The target was colanic acid biosynthesis acetyltransferase WcaF from Pseudomonadota.

Target sequence: MLEKNTITDPVFPISFKIKRLIWMVFYLIFFKFSPNFLFSYRAALLRLWGANVSNKARIYPTAKIWWPQNLTMDDLATIGPDVTVYNQGNIKIEESAIISQGAHLCASTHDYNDPLHPLVLAPISIGKNVWVCSEAFIGPNVTLAEGTVVGARAVVSKNTDEWAVYAGNPAKRIKSREWNL

Starting nanobody, numbered sequentially: QVQLVESGGGSVQAGGSLRLSCAASGNTFSINAMGWFRQGPGKEREGVASIYTGIGATYYTDSVKGRFTISQDNAKNTIYLQMNSLKPEDTAMYFCAGGRSAQGRLRGPPDYDYWGRGTQVTVSS

The predicted pose of the binder on its target:
Amino acid sequence: MLEKNTITDPVFPISFKIKRLIWMVFYLIFFKFSPNFLFSYRAALLRLWGANVSNKARIYPTAKIWWPQNLTMDDLATIGPDVTVYNQGNIKIEESAIISQGAHLCASTHDYNDPLHPLVLAPISIGKNVWVCSEAFIGPNVTLAEGTVVGARAVVSKNTDEWAVYAGNPAKRIKSREWNL
Amino acid sequence: QVQLVESGGGSVQAGGSLRLSCAASGNTFSINAMGWFRQGPGKEREGVASIYTGIGATYYTDSVKGRFTISQDNAKNTIYLQMNSLKPEDTAMYFCAGGRSAQGRLRGPPDYDYWGRGTQVTVSS
């Protein structure tokens, strides 16, 4: 007999729950209230916690990082103010990509086709020179190809083409990005 | 591309122990879960244990709970299966699997993208 419509939360090891609690406290004391200009300091804090983050990466202090160990950021990659990096799955942000204020990167979901609704982790890959505009949402298992622009408040649940502009919910390609260098 | 290489299989008497290892190489960023599956004589491949590599949460099939332990190295590129109190019914080819978009619940092979060649475990009475 199939169970009806239940939600099964993931079983986190108690040791990981403790580590996450320690990270959350550390974040509040040393990261969240640091001055904006201390980008190298915040990058070093993330590396101390196991992130693969370039010293030239730029992370604003109010960015919320679920677990530093699952984050990779290349040179000049930027996470803006109040961005949520929900990286239960791995998130990689390549060179010179910009994640603007209030955007949400969600690297996990639940399988709605399974009666137990188990946790599903899936990566997010943000290609070089990508621009994720303010308050956009990027779902799990999404690759934003090099040069993608995701319009403000767009909801992206599928991979994108290179050098293309996406907008809306669900996000659709609306034009090519004409980046004059 | 990802390669998975198992090791540690062999023959052991009932009640004994074995430790399997699986090393992942290549683009390991794409792996968010790894697990062990097994296929016994005349049986379909079934899930044994799995781990969400990013967060360390684990799952086990009921028949191995309390006897088998899945773990990973600090770099999250190698997983282990410590198999204690082995029984003859644990005899199987053991496969390592990895998934880009995978769940810890042991649903079976379609949820995993990468597979090793397998290592034989034989438990004699």
């Amino acid at each position: 007999m199939l169970e009806k419509n239940t939600i099964t939360d993931p079983v986190f090891p108690i040791s990981f729950k403790i580590k996450r609690l320690i990270w959350m406290v550390f974040y509040l004391i040393f990261f969240k209230f640091s001055p904006n200009f201390l980008f190298s300091y915040r990058a070093a804090l993330l590396r101390l916690w196991g992130a693969n983050v370039s010293n030239k990466a730029r992370i604003y202090p109010t960015a919320k990082i679920w677990w530093p160990q699952n984050l990779t950021m290349d040179d000049l990659a930027t996470i803006g103010p109040d961005v949520t990096v929900y990286n239960q799955g791995n998130i990689k942000i390549e060179e010179s990509a910009i994640i603007s204020q209030g955007a949400h990167l969600c690297a996990s979901t639940h399988d709605y086709n399974d009666p137990l609704h188990p946790l599903v982790l899936a990566p997010i890959s943000i290609g070089k020179n990508v621009w994720v505009c303010s308050e956009a949402f990027i779902g799990p298992n999404v690759t934003l190809a090099e040069g993608t622009v995701v319009g403000a408040r767009a909801v992206v649940s599928k991979n994108t083409d290179e050098w293309a502009v996406y907008a809306g919910n669900p996000a659709k390609r609306i034009k090519s990005r004409e980046w004059n260098l | 591309q990802v390669q998975l290489v198992e090791s540690g299989g062999g023959s052991v008497q009932a009640g004994g122990s074995l430790r399997l290892s699986c090393a992942a190489s290549g683009n390991t960023f794409s792996i968010n879960a790894m697990g062990w599956f097994r296929q016994g004589p005349g049986k379909e491949r079934e899930g044994v244990a799995s781990i969400y590599t990013g967060i360390g949460a684990t799952y086990y099939t009921d028949s191995v709970k309390g006897r088998f332990t899945i773990s990973q190295d600090n770099a999250k590129n190698t997983i282990y299966l410590q198999m204690n109190s082995l029984k003859p019914e644990d005899t199987a080819m053991y496969f390592c699997a990895g998934g880009r978009s995978a769940q810890g619940r042991l649903r079976g092979p379609p949820d995993y993208d990468y597979w090793g060649r397998g290592t034989q475990v034989t438990v004699s009475s």

All structures and outcomes below were computed, not measured.

## Mutant 1

F29S, N32F and S101W were predicted to diminish binding sharply. The binder's Phe29 had rested against target Asn90, Ile91, Lys92 and Pro123, and its Asn32 had hydrogen-bonded to the backbone of target Asn90. Losing either may have mattered, but the mutant could not be placed reliably. The starting nanobody remained the working design.

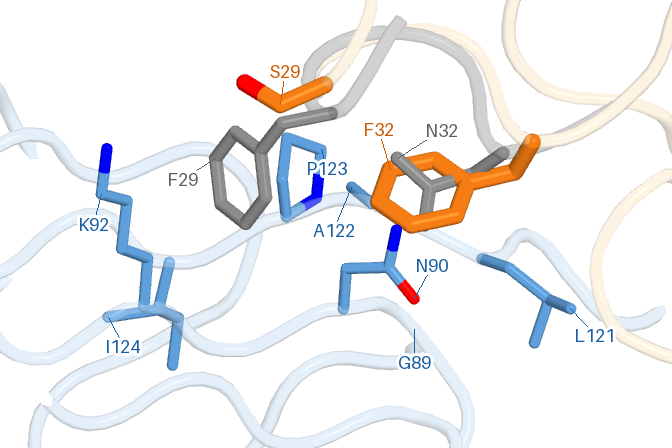
N32F and F29S near target Asn90, Lys92 and Pro123, with old side chains gray, new ones orange and target residues blue. The close-ups each come from a single predicted structure, whose polar contacts are dashed; the text goes by what most predictions agree on, which may be fewer bonds.

## Mutant 2

With S30L, G54P and Q103R, the modelled interaction became much stronger. In the binder's CDR2, Gly54 had only grazed the target, whereas Pro54 settled against target Gly89 and Leu121. Proline adds nonpolar surface and stiffens a loop, which may have helped, although its effect was not isolated. Binder Leu30 brushed target Pro123, and Arg103 lost the glutamine's packing with target Val120. This became the working design.

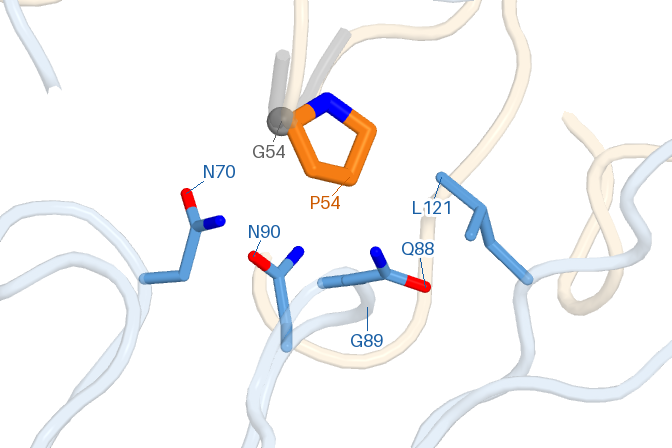
G54P beside target Gly89 and Leu121.

## Mutant 3

F29V, I55N, S101Y and R107L were predicted to boost binding, and all were carried forward. In CDR3, the binder's Tyr101 lay against target Val120, Ala122 and Asn141 and hydrogen-bonded to the last, residues that serine had hardly reached or missed. Binder Val29 kept contact with target Lys92, and Asn55 with target Phe12 and Phe16. Removing binder Arg107 cost salt bridges to target Glu3 and Asp114, which therefore seemed dispensable.

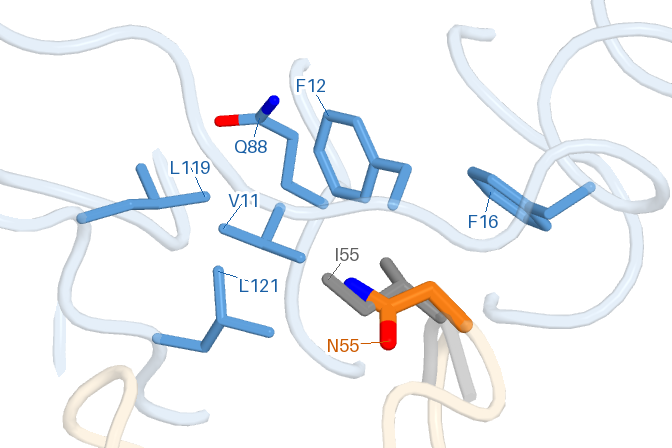
I55N near target Phe12 and Phe16.

## Mutant 4

V29H and P54Y left the modelled interaction far weaker. Binder Val29 had met target Lys92, and Pro54 had fitted against target Gly89 and Leu121. A tyrosine might crowd the proline's site, but no dependable model emerged to show this.

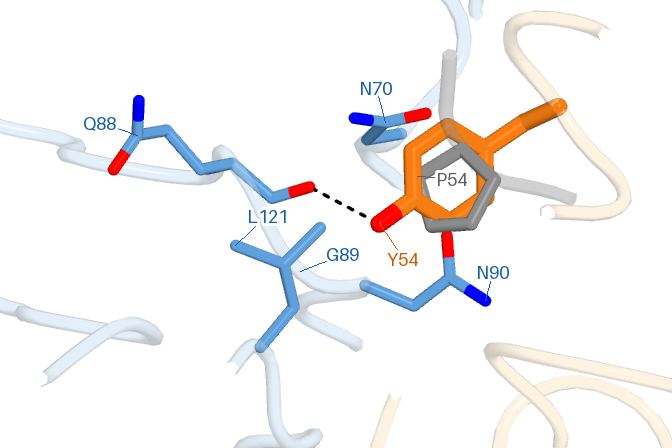
P54Y near target Gly89, Asn90 and Leu121.

## Mutant 5

R103A and G104F were predicted to diminish binding. The binder's Phe104 reached target Val11, Phe12, Leu119 and Leu121, where glycine had only skimmed Leu119, while position 103 stayed peripheral. Binder Pro54, however, lost contact with target Gly89. Added hydrophobic contact was thus not enough to improve the design.

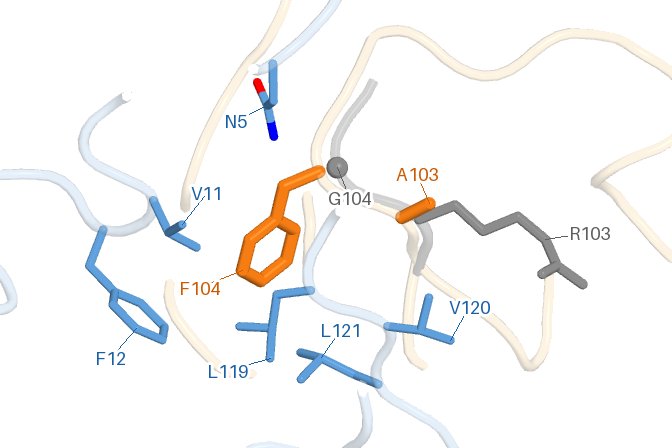
G104F and R103A near target Val11, Phe12, Leu119 and Leu121.

## Mutant 6

After N55L, R100V and A102L, the modelled interaction was much weaker. The binder's Arg100 had hydrogen-bonded to target Asn141, which a valine side chain cannot do. Its Ala102 had paired backbone to backbone with target Leu121, where leucine might be too bulky. With the binding geometry uncertain, both explanations remained tentative.

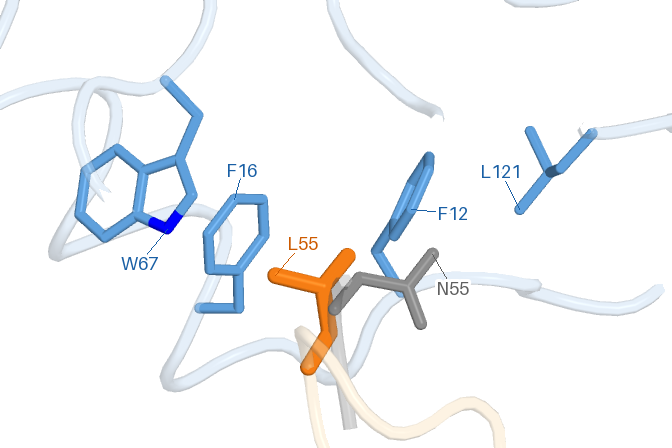
N55L near target Phe12, Phe16 and Trp67.

## Mutant 7

A large loss of binding was predicted for N32G, P54D, G56N and Y101L. The edits removed the binder side chains that hydrogen-bonded to target Asn90 (Asn32) and Asn141 (Tyr101), and introduced a charge where Pro54 had met target Leu121. The mutant had no reliable placement, leaving the cause open.

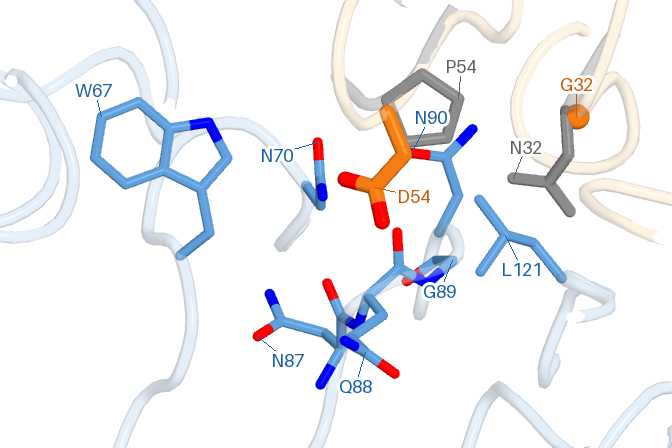
P54D and N32G, overlaid on the working design's pose, near target Gly89, Asn90 and Leu121.

## Mutant 8

N32W, Y59G and R103N made the modelled interaction far weaker and left the complex uncertain. Binder Tyr59 and Arg103 had made only marginal contact, whereas Asn32 had hydrogen-bonded to target Asn90 and touched Ala122. Replacing that small amide with a bulky indole was a plausible cause.

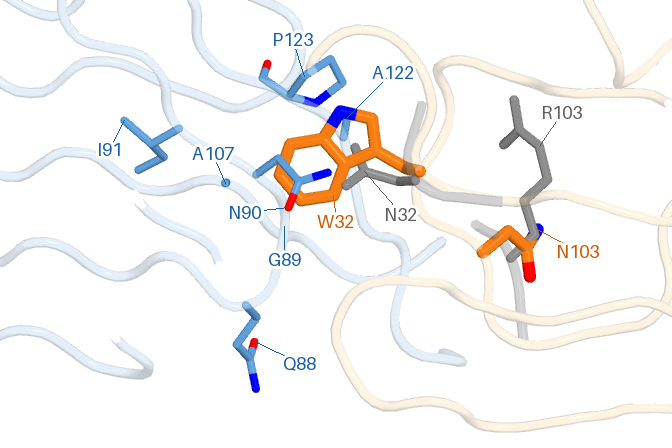
N32W and R103N, overlaid on the working design's pose, with target Asn90, Ala122 and Pro123.

## Mutant 9

L30F and N32T were predicted to diminish binding. The binder's Phe30 kept the leucine's contact with target Pro123 and added Ser125. Its Thr32 touched target Leu121 but lacked the asparagine's hydrogen bonds to Asn90, and binder Ile31 lost its backbone bond to the same residue. This loosening of CDR1 may have outweighed the extra packing.

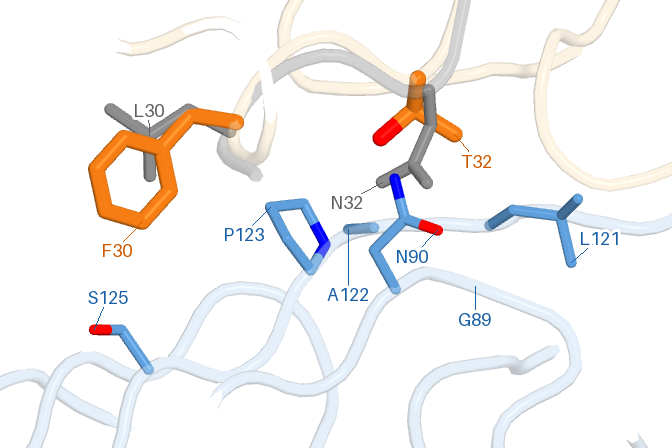
N32T and L30F near target Asn90, Leu121, Pro123 and Ser125.

## Mutant 10

The modelled interaction grew stronger with Y52E and R100K, and this mutant became the working design. The binder's Lys100 reproduced the arginine's contact with target Pro123 and hydrogen bond to Asn141. Its Glu52, like the tyrosine, only brushed target Leu121, against which binder Asn32 now packed. These small shifts did not clearly explain the gain.

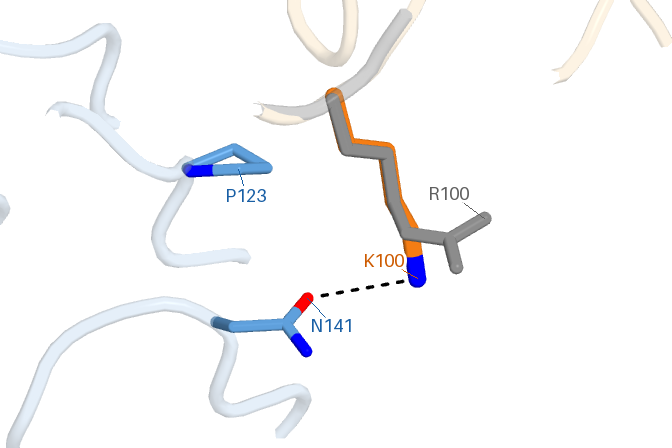
R100K beside target Pro123 and Asn141.

## Mutant 11

V29F, P54G, Y101S and R103Q, all reversions to starting residues, were predicted to diminish binding greatly. Binder Gly54 traded the proline's packing for a backbone hydrogen bond to target Trp67, and Ser101 lost the tyrosine's hold on target Val120, Ala122 and Asn141. Binder Leu30 and Lys100 also left target Pro123. New contacts from the binder's Gln103 to target Pro10, Val11 and Leu119 apparently did not compensate.

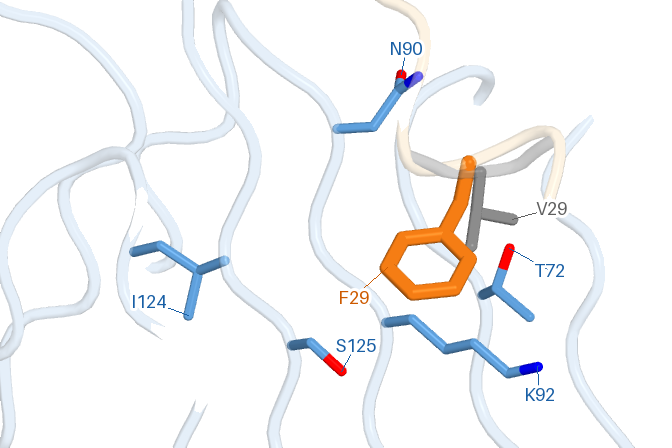
V29F near target Asn90, Lys92 and Ser125.

## Mutant 12

P54Q, N55F and A102D gave a much weaker modelled interaction, with no trustworthy structure. Binder Pro54 and Ala102 had both rested on target Leu121. Glutamine and aspartate probably suited that nonpolar side chain poorly, although the larger ring at binder position 55 could also have interfered.

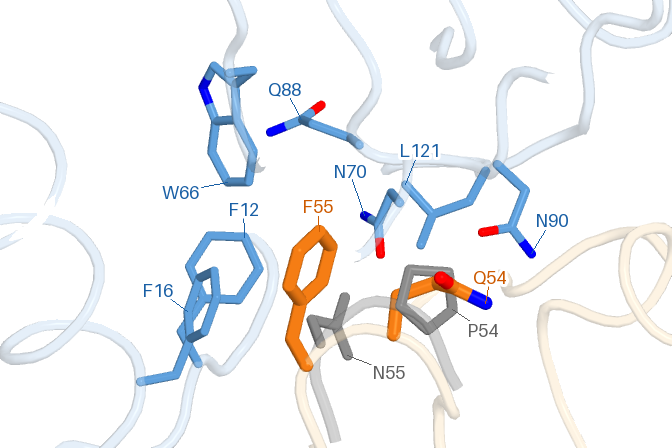
N55F and P54Q near target Phe12, Phe16 and Leu121.

## Mutant 13

For L30Q, T53L, A102P and R103F, predicted binding fell steeply, and the binder could not be positioned with confidence. Proline lacks a backbone NH, so it may have broken the pairing between binder Ala102 and target Leu121. A glutamine also replaced the binder's nonpolar Leu30 beside target Pro123.

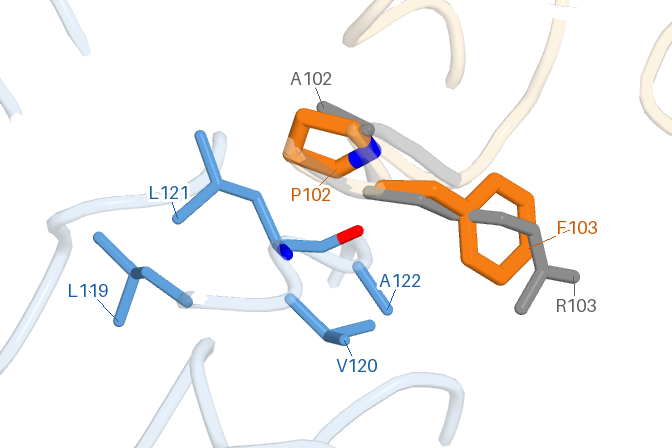
A102P and R103F, overlaid on the working design's pose, along target Leu119 to Ala122.

## Mutant 14

V29F and Y101L left the modelled interaction essentially unchanged and were not kept. The binder's Phe29 retained the valine's contacts and added target Ser125. Its Leu101 still covered target Val120 and Ala122, but neither it nor Lys100 hydrogen-bonded to target Asn141. Nonpolar bulk at position 101 may therefore matter more than those bonds, unless the two edits offset each other.

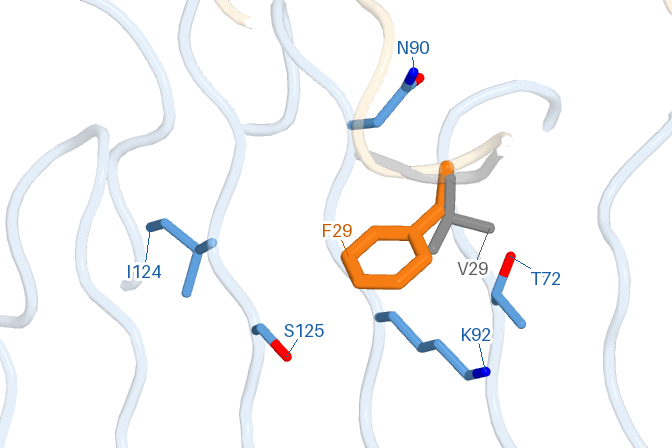
V29F beside target Lys92 and Ser125.

## Mutant 15

V29W, N32Q and N55A were predicted to diminish binding markedly. Binder Trp29 and Ala55 preserved their predecessors' contacts, and Gln32 made additional ones with target Gly89 and Asn90. However, binder Pro54 shifted from target Gly89 and Leu121 to Asn70, and Leu30 left target Pro123. The larger CDR1 side chains may have displaced these neighbors.

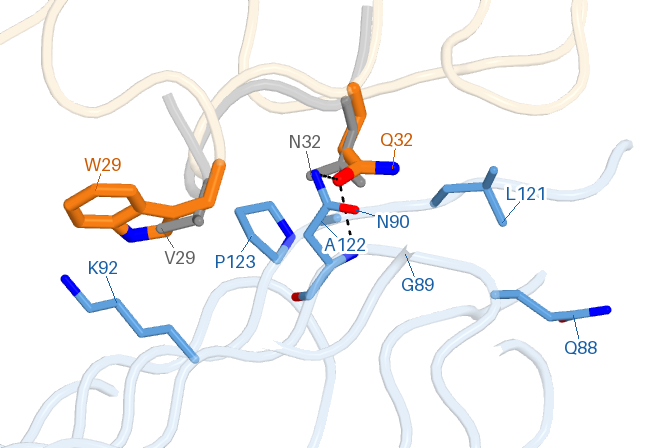
N32Q and V29W near target Gly89, Asn90 and Lys92.

## Mutant 16

With P54G, K100R, Y101S and A102V, the modelled interaction weakened greatly. Binder Arg100 matched the lysine's contacts, and Val102 kept the backbone pairing with target Leu121 but not the packing. As in mutant 11, binder Gly54 lost target Gly89 and Leu121, and Ser101 no longer covered target Val120 and Ala122. The repetition suggested that Pro54, a larger residue at 101, or both supported the interface.

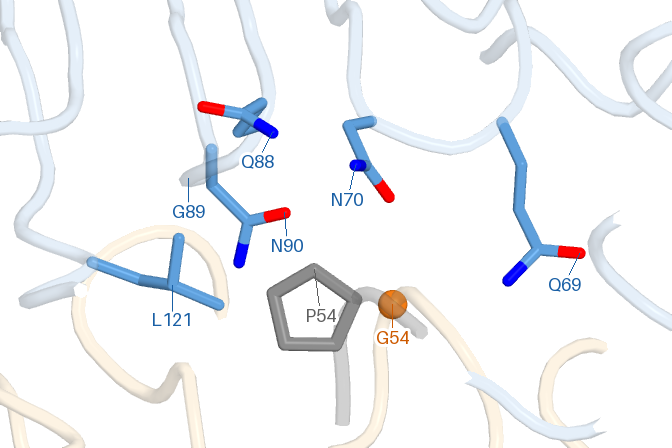
P54G near target Asn70, Gly89 and Leu121.

## Mutant 17

T53F, N55W and G56L were predicted to diminish binding severely. Binder Thr53 and Gly56 had only skirted target Asn90 and Pro13, respectively, while Asn55 had lain against target Phe12 and Phe16. Enlarging all of them may have overfilled the space around CDR2, though no reliable complex was obtained.

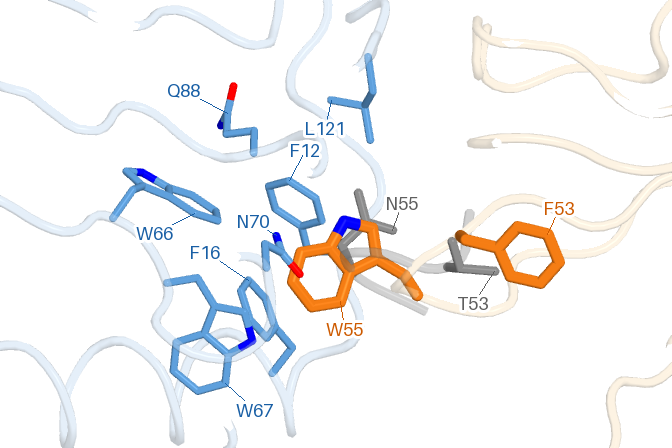
N55W and T53F near target Phe12, Phe16 and Trp66.

## Final design and target preferences

Mutant 10 was the best design, with a confidently modelled interface and much stronger predicted binding than the start. It carried F29V, S30L, Y52E, G54P, I55N, R100K, S101Y, Q103R and R107L.

Final sequence: QVQLVESGGGSVQAGGSLRLSCAASGNTVLINAMGWFRQGPGKEREGVASIETPNGATYYTDSVKGRFTISQDNAKNTIYLQMNSLKPEDTAMYFCAGGKYARGRLLGPPDYDYWGRGTQVTVSS

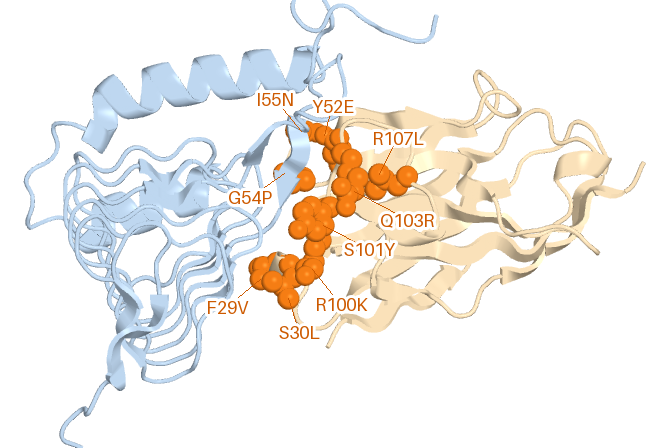
The final complex, with the target pale blue, the binder pale orange and side chains that differ from the start as orange spheres.

The predictions favored a binder that covered target Val120 to Pro123 and hydrogen-bonded to target Asn90. Because edits always came in groups, the preferences at single positions were inferences.

In the binder's CDR1, they favored Asn32 for bonding to target Asn90, leucine at 30 against Pro123, and valine or phenylalanine at 29 against Lys92. In CDR2, they favored Pro54 against target Gly89 and Leu121, with Asn55 beside Phe12 and Phe16. In CDR3, they favored lysine or arginine at 100 near target Pro123 and Asn141, tyrosine or leucine at 101 over Val120 and Ala122, and a small Ala102 pairing with the Leu121 backbone.

The predictions argued against replacing binder Asn32, Pro54 or Ala102, shrinking position 101 back to serine, or loading CDR2 with bulky side chains. Extra contacts were not favored when they came at the expense of this core.